Side-chain changes in a nanobody against a thioredoxin domain-containing protein

The starting design is a nanobody that sits against a largely helical surface of a thioredoxin domain-containing protein from Cystobacterineae, using its CDR2 and CDR3 loops and part of its framework. All structures and binding effects described here come from computation, and none has been measured. Residues are numbered sequentially along each chain, without an antibody numbering scheme.

Target sequence: MPLRRDIPLFQLATEDGHERGTRKAWQRREMVVALLHANCEDCQRLHAELEALAPGWHEEEVEAFTVMMPGQPGEPVLPGALKDEQGTVTWKLSECFGRVPGTAVVAVASRFGELYGVVEVHGQPTARVLAEALEWLDLAQRQCGECSAPLWD

Starting nanobody: QVQLVESGGGLVQAGGSLRLSCAASGATLEDLNVTWFRQAPGKEREFVAAVVKNSDITTYLPSVKGRFTISRDNAKNTVYLQMSSLKPEDTAVYYCGGNEDDSLVTAAGFDYWGQGTQVTVSS

The two are predicted to dock like this:
């Protein structure tokens, strides 16, 4: 059952200046949104796993976004992640997810922005976090798969 | 010393079925994340199906979901990949990987590997 909340629209840039945002996924792709710390080993491992899945996900109408929460100068960078230097997107996402800003999570939303699930990164093995997020993604894609069906009623 | 051995590969017609086995010695498979990967000629190794250590939680590459089933038989210390409705694009060498850490789909995070079993699906 979806959480009856809509993920906010956002646009951010990677460390090398490439901009990505939810607008291109809107109505086309389910969204996996990871809100992660750059200097956390669990977050780094989870990000690597998500990056490994992302190319295949694009083929399956899924878009992945890693939002790197604000950190200190000189901290490591999550390769290919979106930088939220002002913390504005972090704050909006945390509010939508029902979490304190700074809580690392993986969230899944439908292509219409409806939030399906939020999985906290800390307090459990990274493999379990990923597996739970994938189950939410499967549910979101099964529900939204009927969007292509002929309209009746 | 942990060893993983795959078996069950072979030649099969499109639409057919195969069951791959990954048997372990030197470790209890329940204590490992166990993931099947596959590699087609000229392509990168890709995640197929995984079972999370100490749980029944499983996950699948989207293109195989509904056709493939991963399972673990703790009494036999073996993980299976049941493959049904096989397509020519499923042709690959299938590898069983294991790790004690937190990796599930990234091959670089796996410490134990079998030598692979060939699956060939003919049209």
């Amino acid at each position: 059952m979806p959480l009856r909340r809509d993920i906010p629209l956002f646009q951010l840039a990677t460390e090398d200046g490439h901009e990505r945002g939810t607008r291109k996924a809107w109505q086309r792709r389910e969204m996996v949104v990871a809100l992660l710390h750059a200097n956390c080993e669990d977050c780094q491992r989870l990000h690597a796993e998500l990056e490994a899945l992302a190319p295949g996900w694009h083929e399956e109408e899924v878009e992945a976004f890693t939002v790197m929460m604000p950190g200190q100068p000189g901290e490591p960078v999550l390769p290919g992640a979106l930088k939220d230097e002002q913390g504005t997107v972090t704050w909006k996402l945390s509010e939508c997810f029902g979490r304190v800003p700074g809580t690392a999570v993986v969230a899944v939303a439908s292509r219409f922005g409806e939030l399906y699930g939020v999985v906290e990164v800390h307090g459990q093995p990274t493999a379990r976090v990923l597996a739970e997020a994938l189950e939410w993604l499967d549910l979101a894609q099964r529900q939204c798969g009927e969007c292509s069906a002929p309209l009746w009623d | 010393q942990v060893q993983l051995v795959e078996s069950g590969g072979g030649l099969v017609q499109a639409g057919g079925s195969l069951r791959l086995s990954c048997a372990a010695s030197g470790a209890t498979l329940e204590d490992l994340n166990v993931t099947w990967f596959r590699q087609a000629p000229g392509k990168e190794r890709e995640f197929v199906a995984a079972v999370v250590k100490n749980s029944d939680i499983t996950t699948y590459l989207p293109s195989v979901k509904g056709r493939f089933t991963i399972s673990r038989d703790n009494a036999k210390n073996t993980v299976y990949l049941q493959m049904s409705s096989l397509k020519p694009e499923d042709t690959a060498v299938y590898y069983c990987g294991g790790n004690e850490d937190d990796s599930l789909v990234t091959a670089a995070g796996f410490d134990y590997w079998g030598q692979g079993t060939q699956v060939t699906v003919s049209s």

In CDR3, the backbone of Leu104, Val105 and Thr106 hydrogen-bonds to the target's Glu49, and Asp102 forms a salt bridge with the target's Arg45. In CDR2, Ile57 and Thr59 rest on the target's Arg128 and Leu134. The framework residues Phe47, Pro62 and Lys65 meet the target's Leu53, Glu60 and Asp138, respectively. Each step below swaps nanobody residues in the best design so far, called the baseline, and the partners named for them belong to the target.

The first step combines Asn33→Asp in CDR1 with Val105→Glu in CDR3. Asn33 grazes Ala127, while Val105 lies against Glu49, Leu53 and Leu130. With these swaps, the predicted association deteriorates sharply, and no reliable pose emerges. A carboxylate between two leucines and beside Glu49 would plausibly be both poorly solvated and repelled, although Asp33 may share the responsibility.

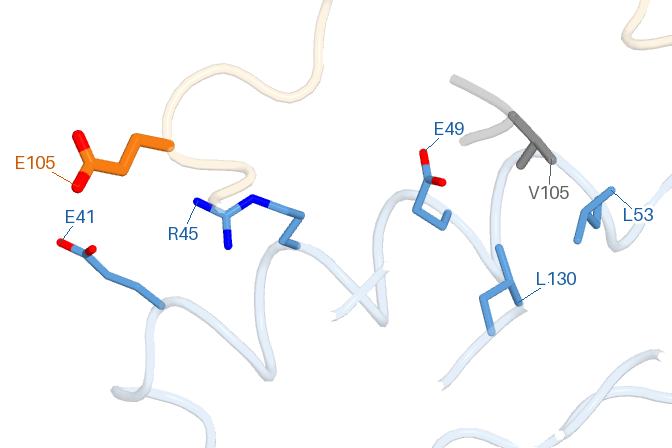
Val105→Glu laid onto the baseline pose near Glu49, Leu53 and Leu130, with the old side chain gray, the new one orange and target residues blue. Dashes in these pictures mark polar contacts in a single prediction; a bond that most other predictions lack is treated as absent in the text.

Asp102→Tyr replaces the CDR3 residue that pairs with Arg45, touches Pro125 and Thr126, and lies near the like-charged Asp42. This swap neither helps nor hurts modelled binding, so the baseline stays. The tyrosine hydrogen-bonds to Arg45, packs against it and Thr126, and makes a backbone hydrogen bond with Ala127. These contacts, with relief from the nearby negative charge, may offset the lost salt bridge.

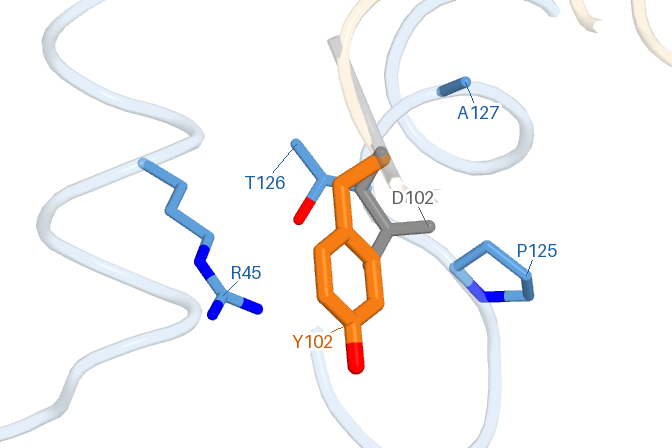
Asp102→Tyr with the target's Arg45, Pro125, Thr126 and Ala127.

Asn54→Trp enlarges a CDR2 residue that only brushes Arg128. In silico it looks like a wash, and it is not kept. Tryptophan makes the same marginal contact, which suggests that this position lies too far out for extra bulk to matter.

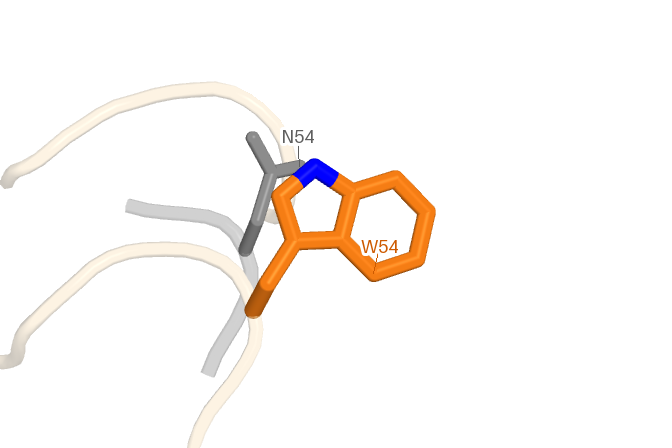
Asn54→Trp, with no target residue close enough to be drawn.

Thr106→Asn alters a CDR3 residue that hydrogen-bonds to Glu49 through both backbone and side chain. The computed verdict is improved binding, and the variant becomes the baseline. Asparagine keeps the backbone bond and gives up the side-chain one, lying instead against Glu49 and Ala52. A closer fit to this helix seems to be worth more than the threonine's hydrogen bond.

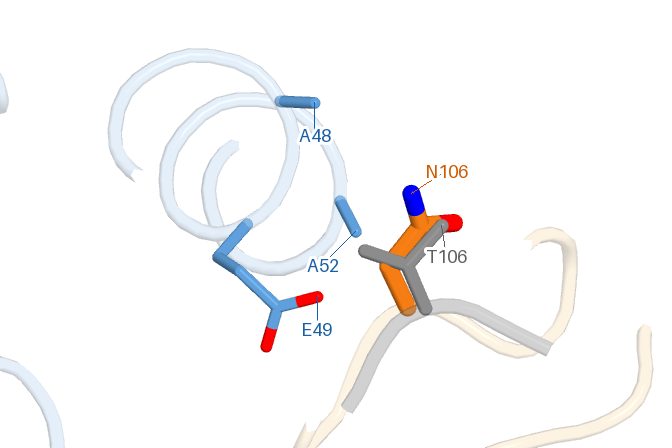
Thr106→Asn with the target's Ala48, Glu49 and Ala52.

Val105→Trp and Asn106→His enlarge two neighbors that together cover Glu49, Ala52, Leu53 and Leu130. Relative to the baseline, predicted binding deteriorates greatly, and the nanobody has no dependable placement. The backbone here runs close to Glu49, so there is probably too little room for one or both rings.

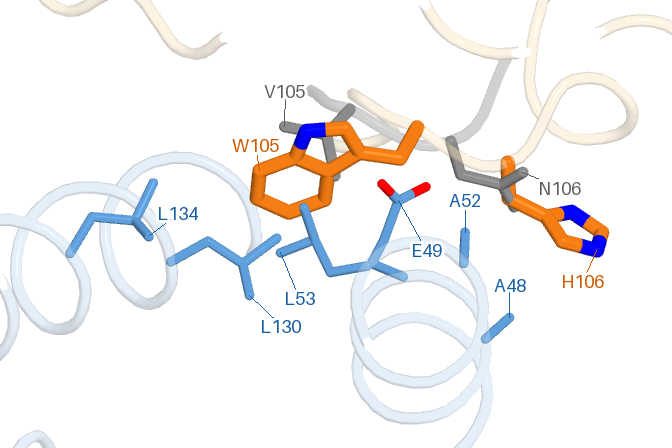
Val105→Trp and Asn106→His with target residues including Glu49, Ala52, Leu53 and Leu130.

Leu104→Ile changes the branching of a side chain that rests on Ala127 and Leu130. With this swap, the modelled association seems to weaken, and leucine is retained. Isoleucine touches the same residues and keeps the backbone bond to Glu49, so the contacts do not explain the loss.

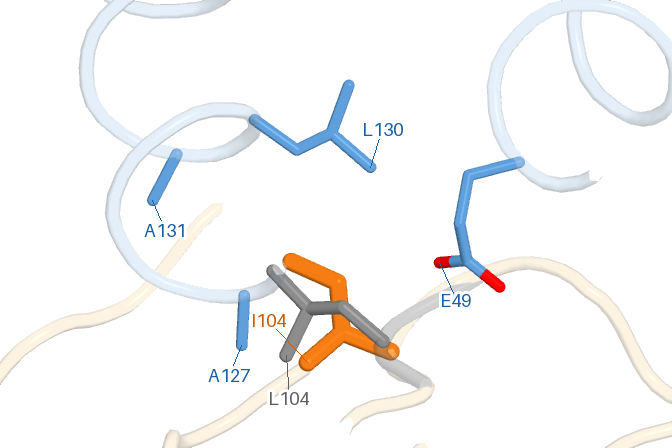
Leu104→Ile with the target's Glu49, Ala127, Leu130 and Ala131.

The next step brings together Asn33→Arg, Lys53→Leu, Ser103→Lys and Leu104→Thr. The first three original residues make only glancing contact with Ala127, Arg128 and Glu49, respectively, whereas Leu104 sits on Ala127 and Leu130. The combination badly hurts predicted binding and yields no credible pose. A smaller, more polar residue at 104 may leave that nonpolar patch poorly covered, but any of the swaps could contribute.

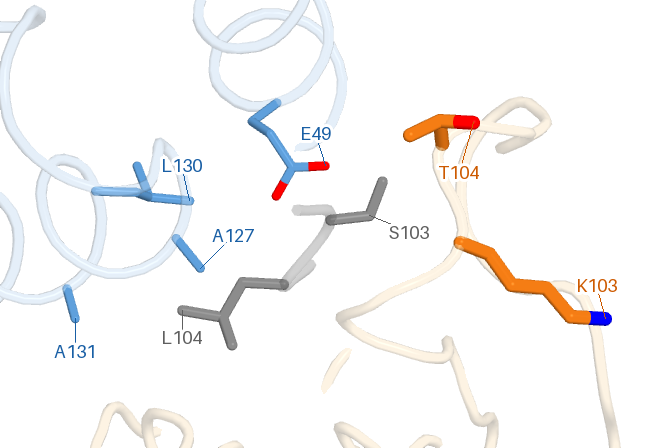
Leu104→Thr and Ser103→Lys laid onto the baseline pose near the target's Glu49, Ala127, Leu130 and Ala131.

Asn33→Val is then paired with Val52→Leu in CDR2. Asn33 skims Ala127, and Val52 falls just short of packing against Ala127, Arg128 and Ala131. In silico this looks like an upgrade, and both swaps are carried forward. Leu52 now packs on all three, while Val33 remains peripheral and Asp102 shifts its packing from Arg45 to Ala127. The longer leucine probably fills a gap over the two alanines, though its effect is not isolated.

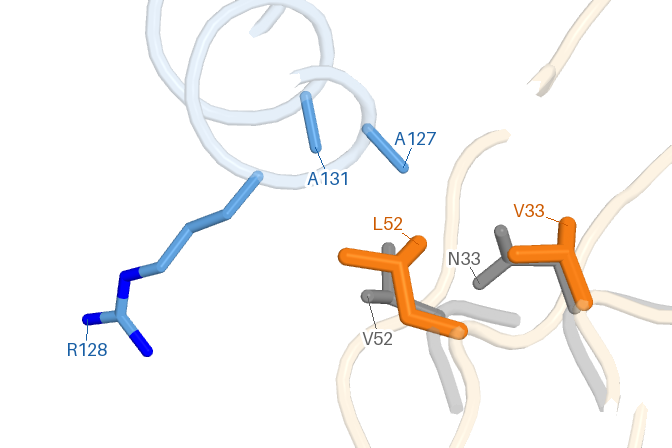
Val52→Leu and Asn33→Val with the target's Ala127, Arg128 and Ala131.

Val34→Thr, Asp101→Gly, Val105→Ala and Ala107→Pro arrive together. Val34 in CDR1 and Ala107 in CDR3 have no persistent partner, Asp101 makes a backbone hydrogen bond to Arg45, and Val105 contacts Glu49, Leu53 and Leu130. The predicted verdict is improved binding, and all four enter the baseline. Ala105 keeps the backbone bond to Glu49 but packs only on Leu53, Pro107 grazes Ala52, and neither Thr34 nor Gly101 has a steady contact.

Elsewhere, Thr59 gains Ala131, Leu61 and Ser63 engage Glu60, and Lys65 moves away from the like-charged Arg142, while Asp102 and Leu104 lose packing on Ala127 and Ala131, respectively. A reshaped CDR3 may let the whole nanobody settle differently, but no single swap can be credited.

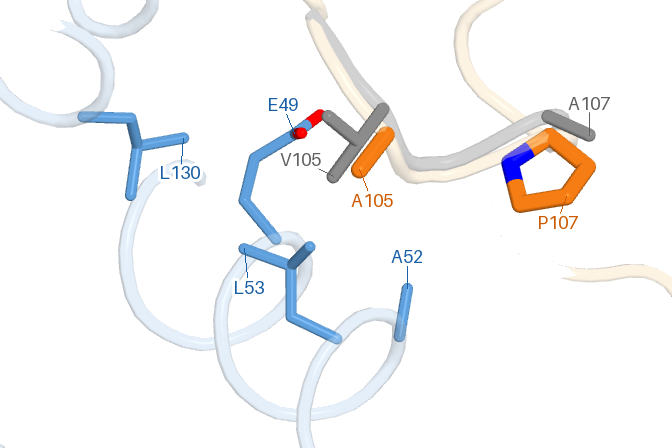
Val105→Ala and Ala107→Pro with the target's Glu49, Ala52, Leu53 and Leu130.

Leu52→Val shortens the side chain lying on Ala127, Arg128 and Ala131, and Asn99→Ser changes a CDR3 residue with no lasting target contact. Relative to the baseline, computed binding deteriorates markedly. Valine again hardly reaches those residues, and new contacts of Pro62 with Trp57 and Ser63 with Glu60 do not make up the difference. This fits a need for leucine's reach, although Ser99 could also disturb the loop.

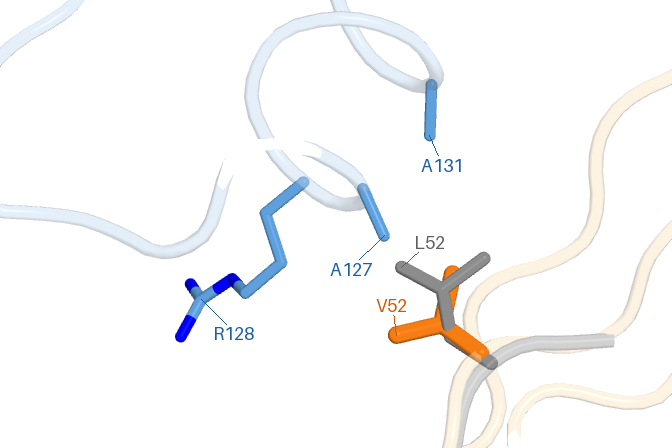
Leu52→Val with the target's Ala127, Arg128 and Ala131.

Asp102→Ser accompanies Asn106→Ile. Asp102 now pairs with Arg45, packs on Pro125 and Thr126, and hydrogen-bonds to Thr126 and Ala127, while Asn106 lies on Glu49 and Ala52. With these swaps, the predicted association falls steeply. Serine scarcely touches Arg45 and Thr126, and Gly101 takes over the backbone bond to Ala127. Ile106 keeps its bond to Glu49 and packs on it and Ala48, but Leu52, Ile57 and Leu61 each lose packing. Unlike tyrosine, serine seems too small to replace what aspartate provides, though Ile106 may add to the loss.

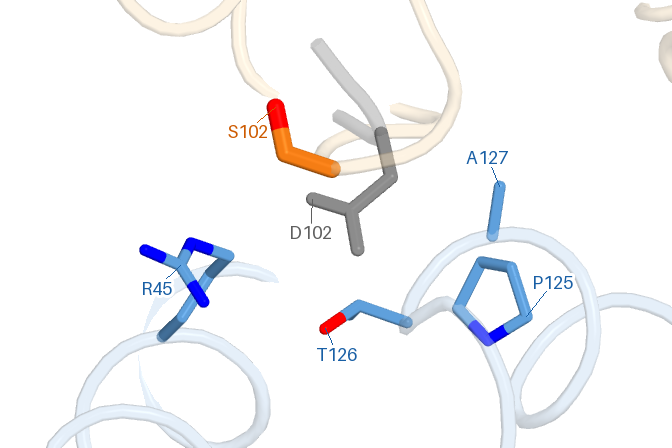
Asp102→Ser with the target's Arg45, Pro125, Thr126 and Ala127.

Glu100→Lys reverses the charge of a CDR3 residue that has no regular partner. It neither helps nor hurts computed binding and is not adopted. Lysine also stays clear of the target, so charge here appears to matter little.

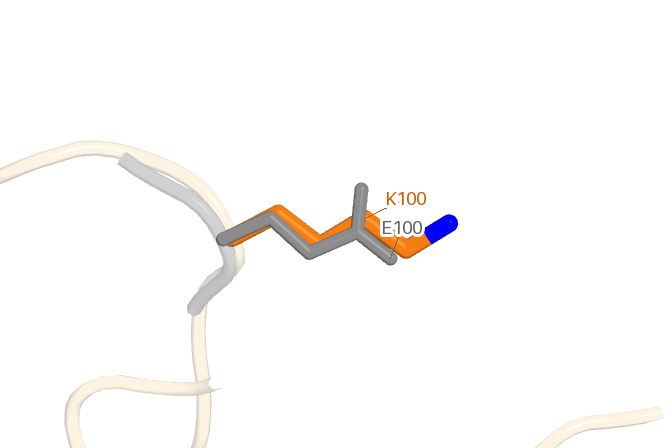
Glu100→Lys, with no target residue near enough to appear.

Leu104→Ile returns, now with Gly109→Ala. Leu104 still rests on Ala127 and Leu130, and Gly109 in CDR3 makes no sustained contact. In silico the pair looks like an upgrade and becomes the baseline. Ile104 keeps leucine's contacts and Ala109 makes none, while Asn106 gains Ala48 and Asp102 loses its hydrogen bond to the Thr126 side chain. Since isoleucine alone was unfavorable earlier, the gain may come from alanine stiffening the loop or from the swaps adopted in between.

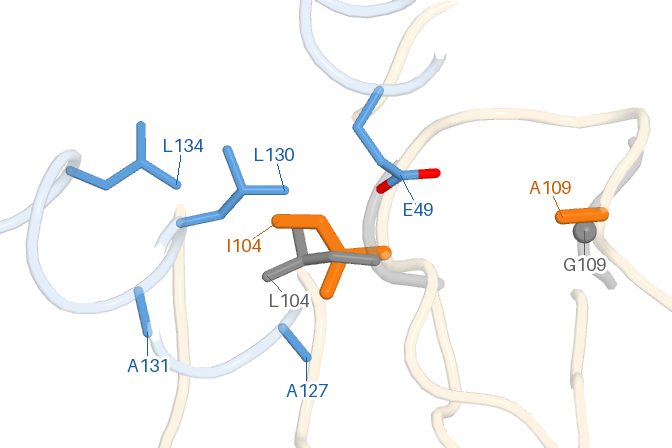
Leu104→Ile and Gly109→Ala with target residues including Glu49, Ala127 and Leu130.

Thr59→Ile is combined with Asp102→Tyr. Thr59 lies on Ala131 and Leu134, and Asp102 holds Arg45 and the stretch from Pro125 to Ala127. The modelled verdict is greatly reduced binding, with no trustworthy pose. Tyrosine was tolerated before, which casts suspicion on the bulkier Ile59, but CDR3 has since changed and may no longer accommodate the ring.

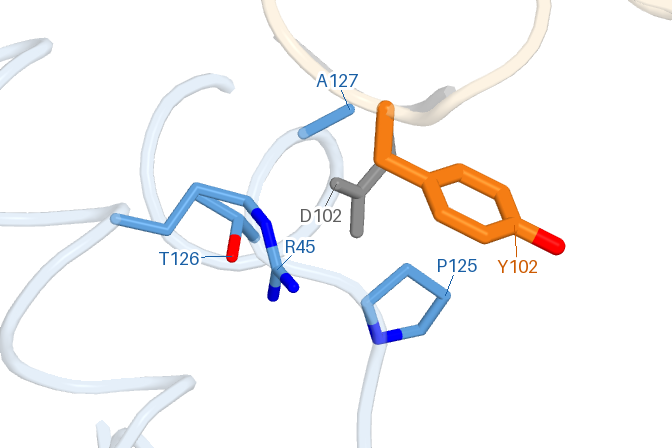
Asp102→Tyr with the target's Arg45, Pro125, Thr126 and Ala127.

Another step joins Leu52→Ile, Asp102→Glu, Ser103→Arg and Ile104→Thr. Leu52 packs on Ala127 and Arg128, Asp102 pairs with Arg45, Ser103 now hydrogen-bonds to Glu49, and Ile104 covers Ala127 and Leu130. Relative to the baseline, predicted binding deteriorates severely, and no convincing pose is found. The cause cannot be assigned, but this repeats an earlier pattern of a long basic residue at 103 beside threonine at 104.

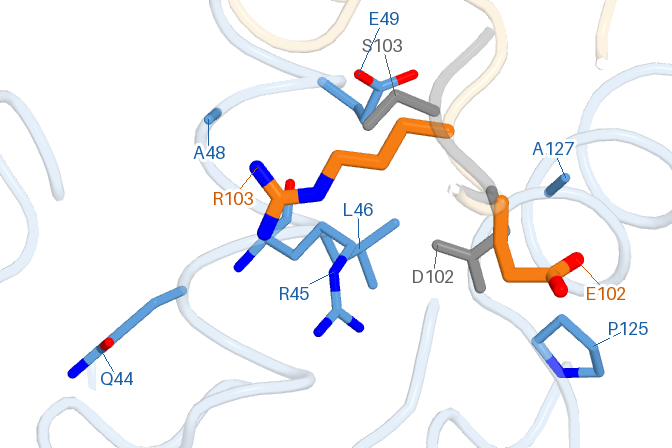
Asp102→Glu and Ser103→Arg laid onto the baseline pose near target residues including Arg45, Glu49, Pro125 and Ala127.

Ile57→Lys puts a positive charge on the CDR2 residue that packs against Arg128. With this swap, the modelled association seems to deteriorate, and isoleucine stays. Lys57 leaves Arg128, touches Ala131 and forms a salt bridge with Glu135, while the nanobody's Lys65 loses its own bridge to that glutamate. The swap apparently trades one ion pair for another at the cost of the packing on Arg128.

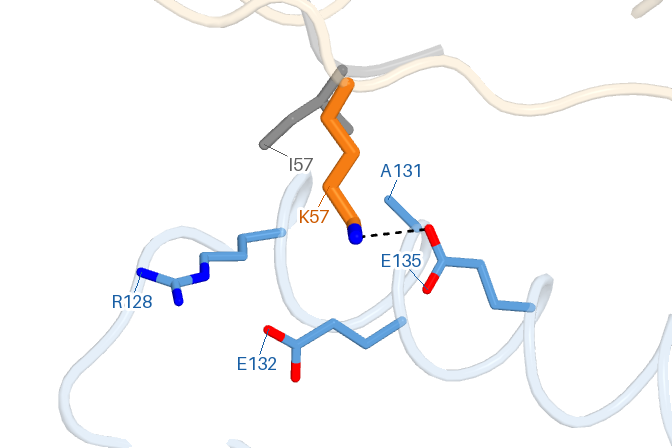
Ile57→Lys with the target's Arg128, Ala131, Glu132 and Glu135.

The best design overall carries Asn33→Val, Val34→Thr, Val52→Leu, Asp101→Gly, Leu104→Ile, Val105→Ala, Thr106→Asn, Ala107→Pro and Gly109→Ala. It is predicted to bind far better than the starting nanobody, with a confidently modelled interface.

Final nanobody: QVQLVESGGGLVQAGGSLRLSCAASGATLEDLVTTWFRQAPGKEREFVAAVLKNSDITTYLPSVKGRFTISRDNAKNTVYLQMSSLKPEDTAVYYCGGNEGDSIANPAAFDYWGQGTQVTVSS

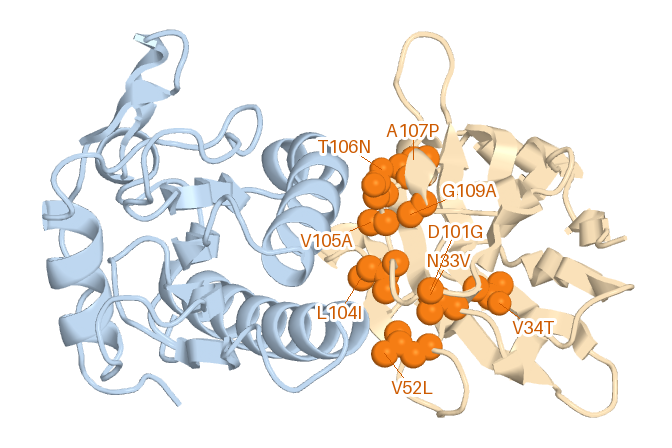
The final complex, with the target pale blue, the nanobody pale orange and the side chains that differ from the start as orange spheres.

For this target, the predictions favor a CDR3 whose backbone at positions 104 to 106 grips the target's Glu49. That stretch suits an aliphatic residue at 104 over Ala127 and Leu130, a small nonpolar one at 105 against Leu53, and asparagine at 106, with Asp102 nearby pairing with Arg45. In CDR2 they favor Leu52 and Ile57 on the target's surface around Ala127 and Arg128, and Thr59 on Ala131 and Leu134. The framework, left unchanged throughout, adds Phe47 on Leu53, positions 61 to 63 on Glu60, and salt bridges from Lys43 to Glu59 and from Lys65 to Glu135 and Asp138.

The predictions disfavor lysine at 57 and, on the weaker evidence of combined swaps, valine at 52, isoleucine at 59, serine at 102, long basic residues at 103, threonine at 104, and charge or bulk at 105. The swaps tried at 54 and 100 make little computed difference, while the mixed results at 102 and 104 suggest that a side chain here must be judged together with the rest of the design.